The target was a DUF1652 domain-containing protein from Pseudomonas.

Target sequence: MFLSALELRNIIESSFLPKRCQCTLTPELSMTIKVYSDRETDHLDLIKTGIDAKHLNGCREINELITELREDMQKRADVQPLHPDRKAL

Starting nanobody, numbered sequentially: QVQLVESGGGLVQAGGSLRLSCAASGSISSLGGMGWYRQAPGKQRELVATINYFGFTKYADSVKGRFTISRDNAKNTVYLQMNSLKPEDTAVYYCRHMGREGGEPYDYWGQGTQVTVSS

Here is the predicted structure of the unmutated complex.
Amino acid sequence: MFLSALELRNIIESSFLPKRCQCTLTPELSMTIKVYSDRETDHLDLIKTGIDAKHLNGCREINELITELREDMQKRADVQPLHPDRKAL
Amino acid sequence: QVQLVESGGGLVQAGGSLRLSCAASGSISSLGGMGWYRQAPGKQRELVATINYFGFTKYADSVKGRFTISRDNAKNTVYLQMNSLKPEDTAVYYCRHMGREGGEPYDYWGQGTQVTVSS
């Protein structure tokens, strides 16, 4: 199954419910994922940059990425939420 | 324009089962996320379960092992199989479809269906 950039973005952004998620891609297929707090506007629970999207073509690869990001997000939730305007982590 | 229609709620004895369904009327992408939420009287709405296009699920701890979310992508429909129901599961259950249609985000909620679990 081949996914367009819009289709990949749709699947990933809708995988973090109830939290809002923003997924962006560069022309080089470098992906940034931001997952926002569902309790405070303008706060990020996760930001991950530099994700290589060239091989995100199927169910297994995408769900493994989502699993990894949710684990990372849980670790951040154990400390403190990120402010969305900060370059941190 | 898009309407989410829940069905399958009702009154059931503790230990019983119900299956909720939620179908989207109108045109929305099947690639979005789907989920079930619930709200008991006097409480905040809480997540019950979510499922992405590829079947990745997340459950609230209070329902793990008892509830199963599933989806039919061809029908743009989400289901919640609720087993071993407890009085604490009594609530209005809402479905949610969230994603993008083209480049535009959407976030639709159903009107809710009542689930009542008698002791």

All structures and binding effects were predicted by computer, not measured.

The first variant, T50I + F54Y, changed two CDR2 residues: Thr50 lay against target Leu17, and Phe54 against target Met1, Ile11, Cys59 and Ile62. Set against the parent sequence, it was a weaker predicted binder and was dropped. Ile50 still touched Leu17, while Tyr54 left Met1 and made a backbone hydrogen bond to target Asn63. Either mutation could have been responsible.

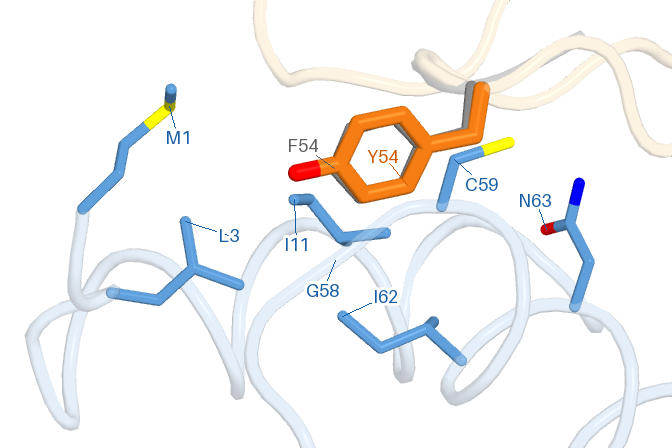
F54Y near target Ile11, Cys59, Ile62 and Asn63, with the old side chain gray, the new one orange and target residues blue. Each close-up shows one of several predicted models, with close polar atoms joined by dashes; the discussion ignores those that don't recur across predictions.

K58F replaced a CDR2 lysine that rested against target Arg70, putting two positive charges together. The predicted interaction was reinforced, and the mutation joined the parent sequence. Phe58 still packed against Arg70, probably preserving a useful contact without the repulsion.

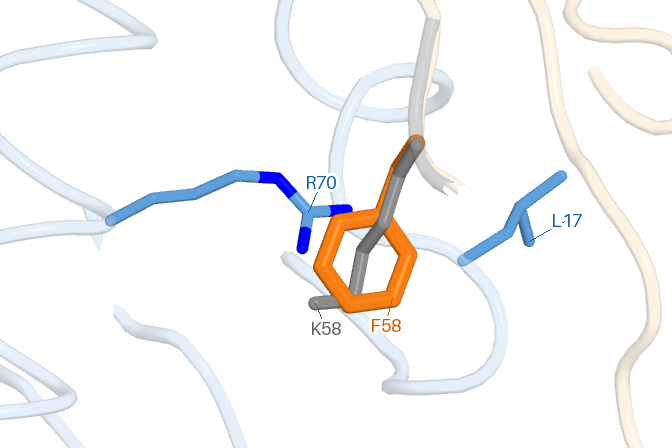
K58F with target Leu17 and Arg70.

T50L + M98Y altered Thr50 and, in CDR3, Met98, both touching target Leu17. Predicted affinity came out far behind, and the pair was discarded. Leu50 shifted to target Ser15, Tyr98 met target Ser14 and Leu17, and binder Gly33 lost its backbone hydrogen bond to Ser14. The added bulk may have displaced neighboring contacts.

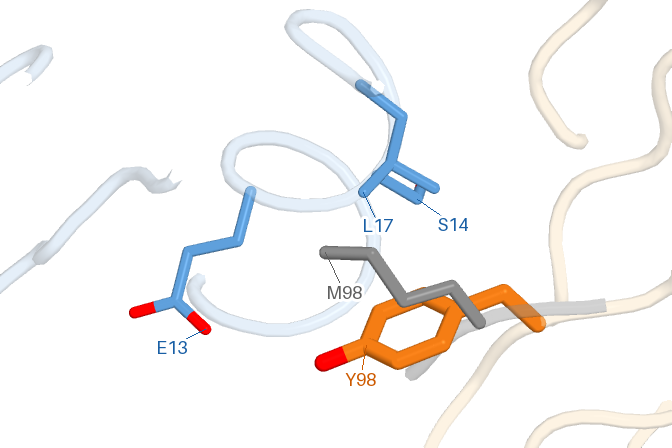
M98Y with target Glu13, Ser14 and Leu17.

R100Y replaced a CDR3 arginine that formed a salt bridge with target Glu13 and a backbone hydrogen bond to target Asn10, close to the like charge of target Arg9. It weakened the modelled association and was not kept. Tyr100 retained the backbone bond but merely leaned on Glu13, suggesting that the salt bridge outweighed any repulsion from Arg9.

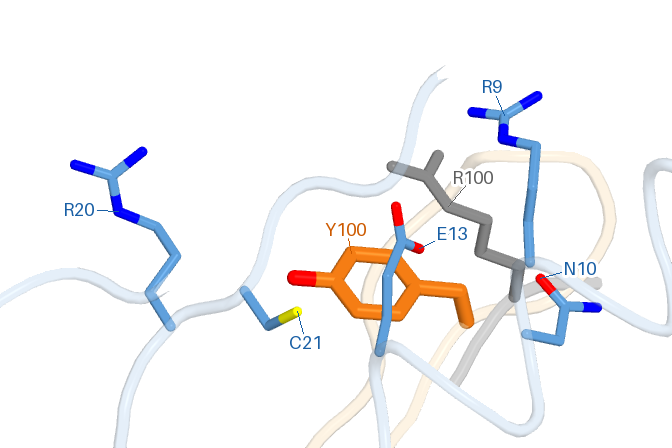
R100Y with target Arg9, Asn10 and Glu13.

L31S changed a CDR1 leucine nestled against target Glu7, Asn10 and Ile11. The predicted grip loosened greatly, so leucine stayed. The nanobody took a different pose, with Ser31 only grazing target Ser14. A small polar side chain apparently could not anchor the loop on this helix.

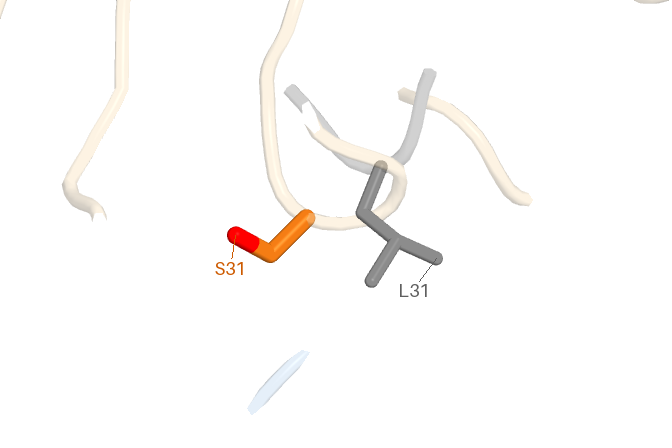
L31S, with the old binder laid onto the new pose.

F56H replaced a CDR2 ring lying across target Asn63, Ile66, Thr67 and Arg70. The variant was a stronger predicted binder and became the parent sequence. His56 hydrogen-bonded to Asn63, which binder Asn52 ceased to do, and packed against the other three. Binder Thr50 also gained a hydrogen bond to the backbone of target Leu17. A polar ring seemed to suit this largely polar helix face.

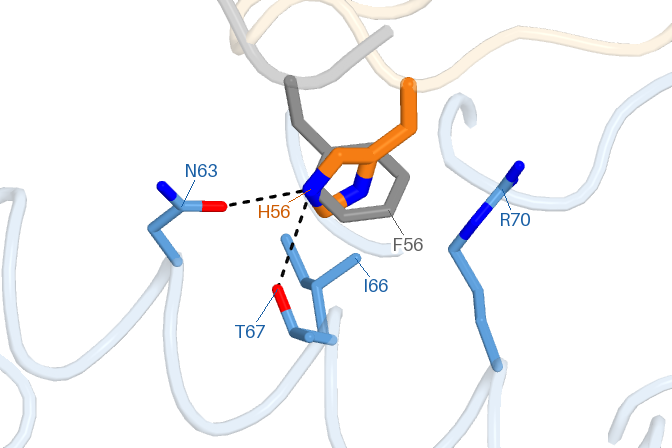
F56H with target Asn63, Ile66, Thr67 and Arg70.

H56T + T57Q changed that histidine and the adjacent Thr57, whose backbone hydrogen-bonded to target Arg70. Against the parent sequence, this was a much weaker predicted binder and was set aside. Thr56 kept the bond to target Asn63 but none of the ring's packing, and Gln57 made no lasting contact. Both losses may have mattered.

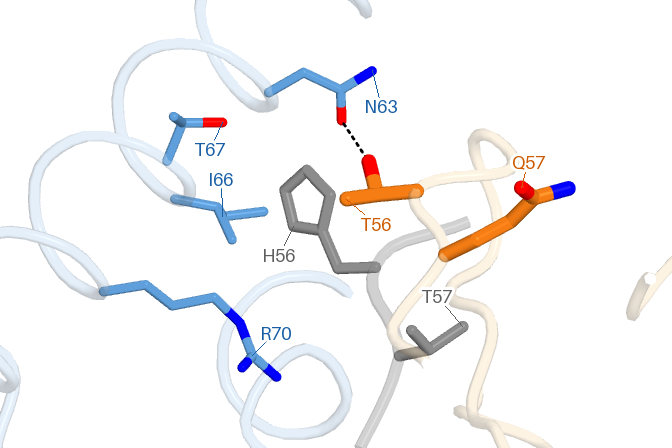
H56T + T57Q with target Asn63, Ile66, Thr67 and Arg70.

F54Q replaced the phenylalanine now seated among target Ile11, Cys59, Ile62, Asn63 and Ile66. The predicted interaction was severely undermined, and Phe54 was retained. The variant could not be placed reliably on the target. A flexible amide was presumably a poor substitute for a ring in this mostly hydrophobic site.

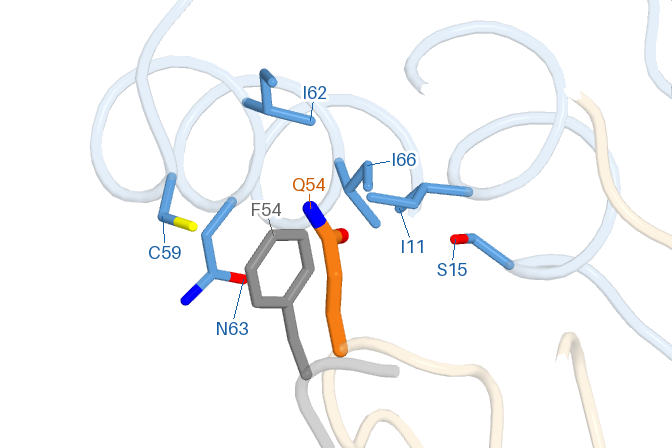
F54Q laid onto the earlier pose, with target Ile11, Cys59, Ile62 and Ile66.

T57P again changed the residue whose backbone bonded to target Arg70. Its computed affinity came out behind that of the parent sequence, which stood. Pro57 made no persistent contact, and binder Thr50 lost its bond to target Leu17. Proline restricts the backbone and may have disturbed the shape of CDR2.

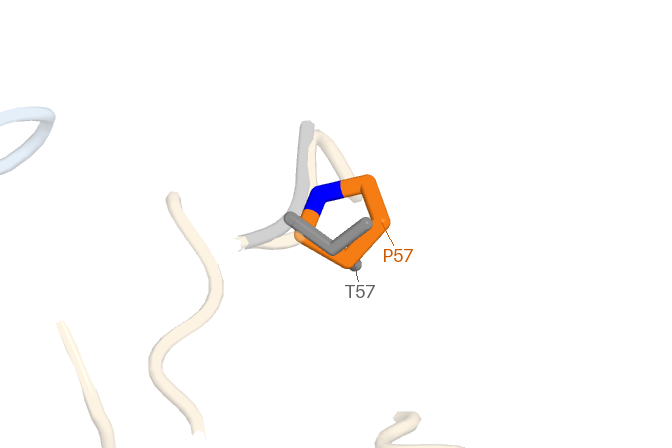
T57P, with the old binder laid onto the new pose.

G33A added a methyl group in CDR1, where glycine only brushed target Ser14 and Leu17 in this model. It did not appreciably alter the predicted association and was not adopted. Ala33 packed against Ser14, so there seemed to be room for a methyl but little to gain from it.

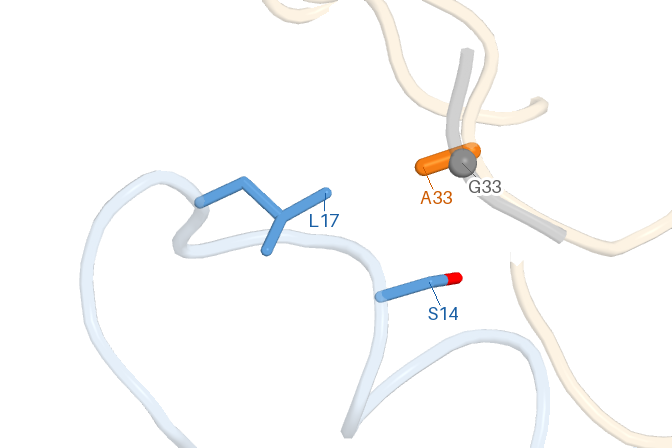
G33A with target Ser14 and Leu17.

R96H + M98R changed two CDR3 residues: Arg96 had no regular target contact, and Met98 touched target Leu17. The predicted grip tightened, and both mutations entered the parent sequence. His96 likewise stayed off the target, and Arg98 packed against Leu17, as its long aliphatic stem allows. These contacts did not explain the gain, and neither mutation could be credited alone.

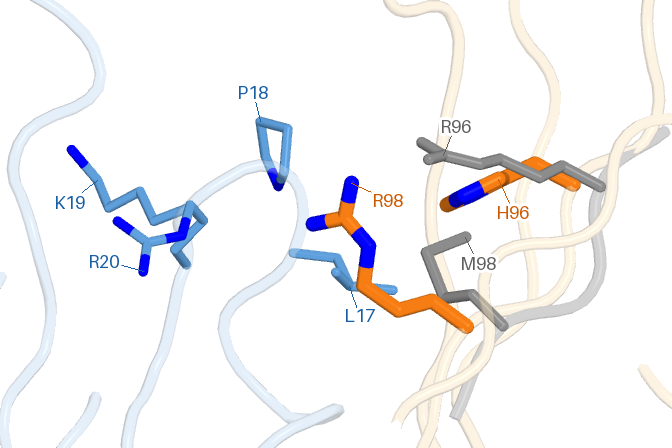
R96H + M98R with target Leu17, Pro18, Lys19 and Arg20.

N52G + Y106W replaced CDR2 Asn52, which packed against and hydrogen-bonded to target Ser15, and CDR3 Tyr106, which skimmed target Asn10. The variant was a far weaker predicted binder and went no further. Gly52 scarcely reached the target, Trp106 found no stable contact, and binder Gly33 and Arg100 lost their backbone bonds. Losing the Ser15 bond was a plausible cause, though it was not isolated.

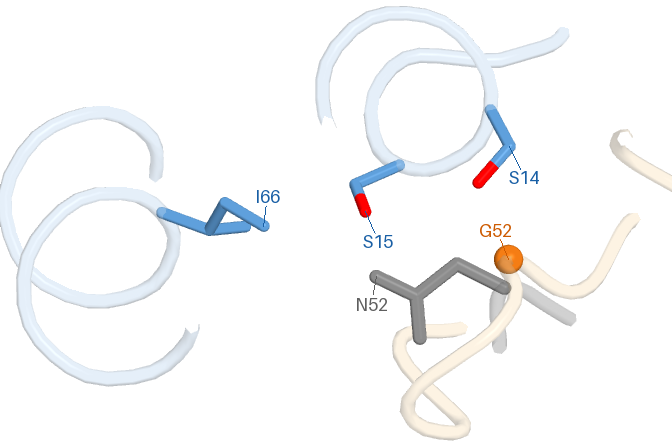
N52G with target Ser14, Ser15 and Ile66.

M34P + Y53F altered CDR1 Met34, in marginal contact with target Leu17, and CDR2 Tyr53, which lay against target Ile11. Set against the parent sequence, it was predicted to bind much more weakly and was dropped. No dependable pose emerged. Proline may have distorted the backbone, but a role for the missing tyrosine hydroxyl could not be excluded.

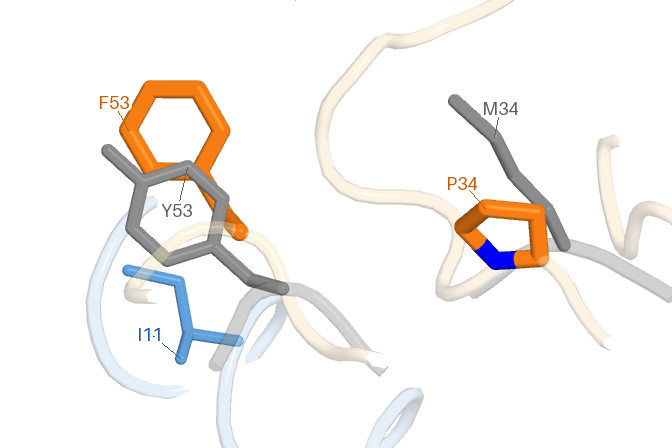
M34P + Y53F with target Ile11.

T50L, now alone, replaced the threonine that both packed against target Leu17 and hydrogen-bonded to its backbone. The modelled interaction was greatly undermined, so threonine stayed. Leu50 touched target Leu17 and Pro18 without that bond, and binder Arg100 lost its backbone bond to target Asn10. As the earlier variants at position 50 had suggested, a small hydroxyl-bearing residue seemed to fit better than a larger hydrophobic one.

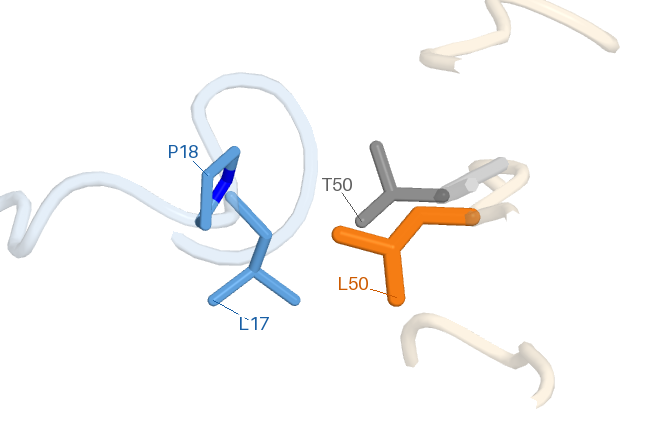
T50L with target Leu17 and Pro18.

Y53W + R100G changed the tyrosine on target Ile11 and the arginine engaging target Arg9, Asn10 and Glu13. Predicted affinity came out far behind, and neither mutation was kept. Trp53 still met Ile11, but Gly100 only grazed Asn10. The lost salt bridge probably contributed, in line with R100Y, although tryptophan's share was unknown.

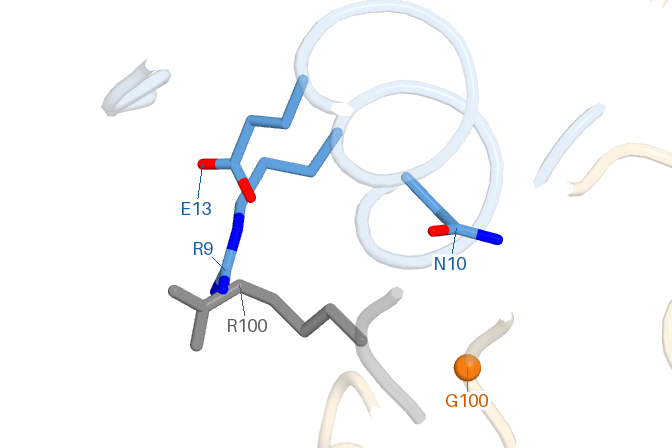
R100G with target Arg9, Asn10 and Glu13.

F54Y, this time by itself, added a hydroxyl to the ring among target Ile11, Cys59, Ile62, Asn63 and Ile66. It weakened the predicted association and was not carried forward. Tyr54 gained contact with target Gly58 and a backbone bond to Asn63 but left Ile66, while binder His56 lost its Asn63 bond and its packing on target Arg70. The hydroxyl may have shifted the ring and its loop.

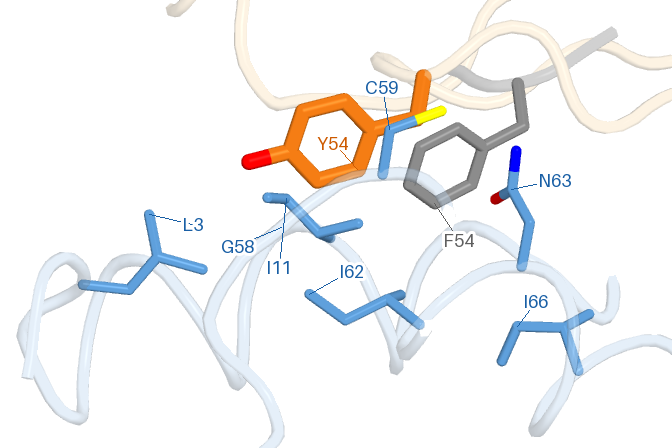
F54Y with target Ile11, Gly58, Cys59, Ile62, Asn63 and Ile66.

G33R replaced the glycine whose backbone, in the current parent sequence, hydrogen-bonded to target Ser14. The predicted grip loosened sharply, and glycine remained. The model could not settle on a convincing pose. A space that had accepted alanine was probably too tight for arginine.

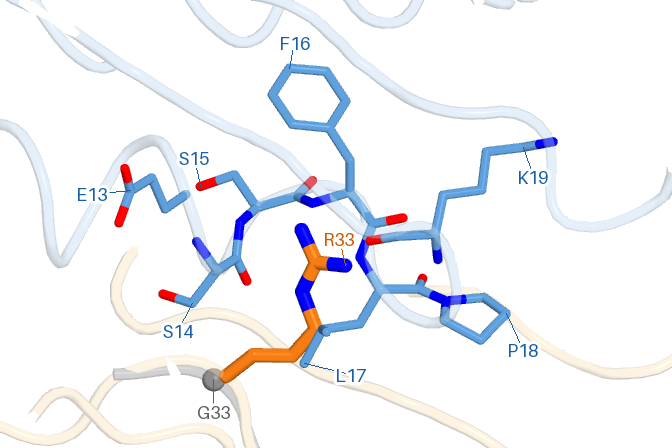
G33R laid onto the earlier pose, with target residues Glu13 through Lys19.

The best design carried F56H + K58F + R96H + M98R. It was predicted to bind far better than the starting nanobody, with a confidently modelled interface.

Final sequence: QVQLVESGGGLVQAGGSLRLSCAASGSISSLGGMGWYRQAPGKQRELVATINYFGHTFYADSVKGRFTISRDNAKNTVYLQMNSLKPEDTAVYYCHHRGREGGEPYDYWGQGTQVTVSS

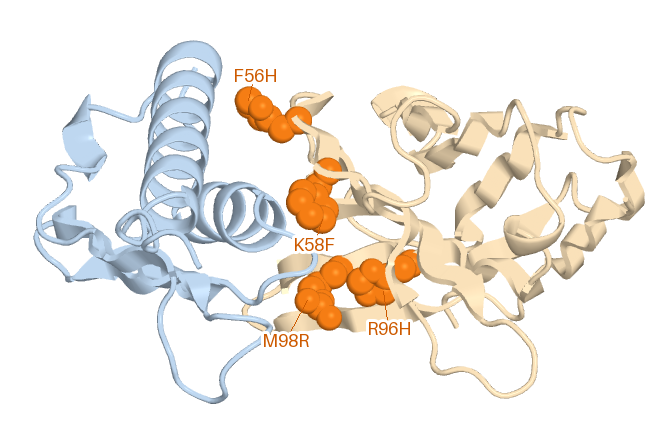
The final complex, with the target pale blue, the binder pale orange and side chains differing from the start as orange spheres.

Overall, the predictions favored hydrophobic anchors surrounded by well-placed polar groups. Binder Leu31 and Tyr53 covered target Ile11, and Phe54 filled the site between Ile11 and target Cys59, Ile62 and Ile66. Along the target's Asn63–Arg70 helix, the preference was for a polar ring at binder position 56, an undisturbed backbone at 57, and phenylalanine over lysine at 58. Binder Arg100 supplied a positive partner for target Glu13, Asn52 hydrogen-bonded to target Ser15, and Thr50 to the backbone of target Leu17. His96 and Arg98 were favored as a pair, for unclear reasons.

The predictions argued against polar replacements at binder positions 31 and 54, larger hydrophobic residues at 50, proline at 57 and loss of the charge at 100. At position 33, beside target Ser14, they accepted glycine or alanine but not the bulk of arginine.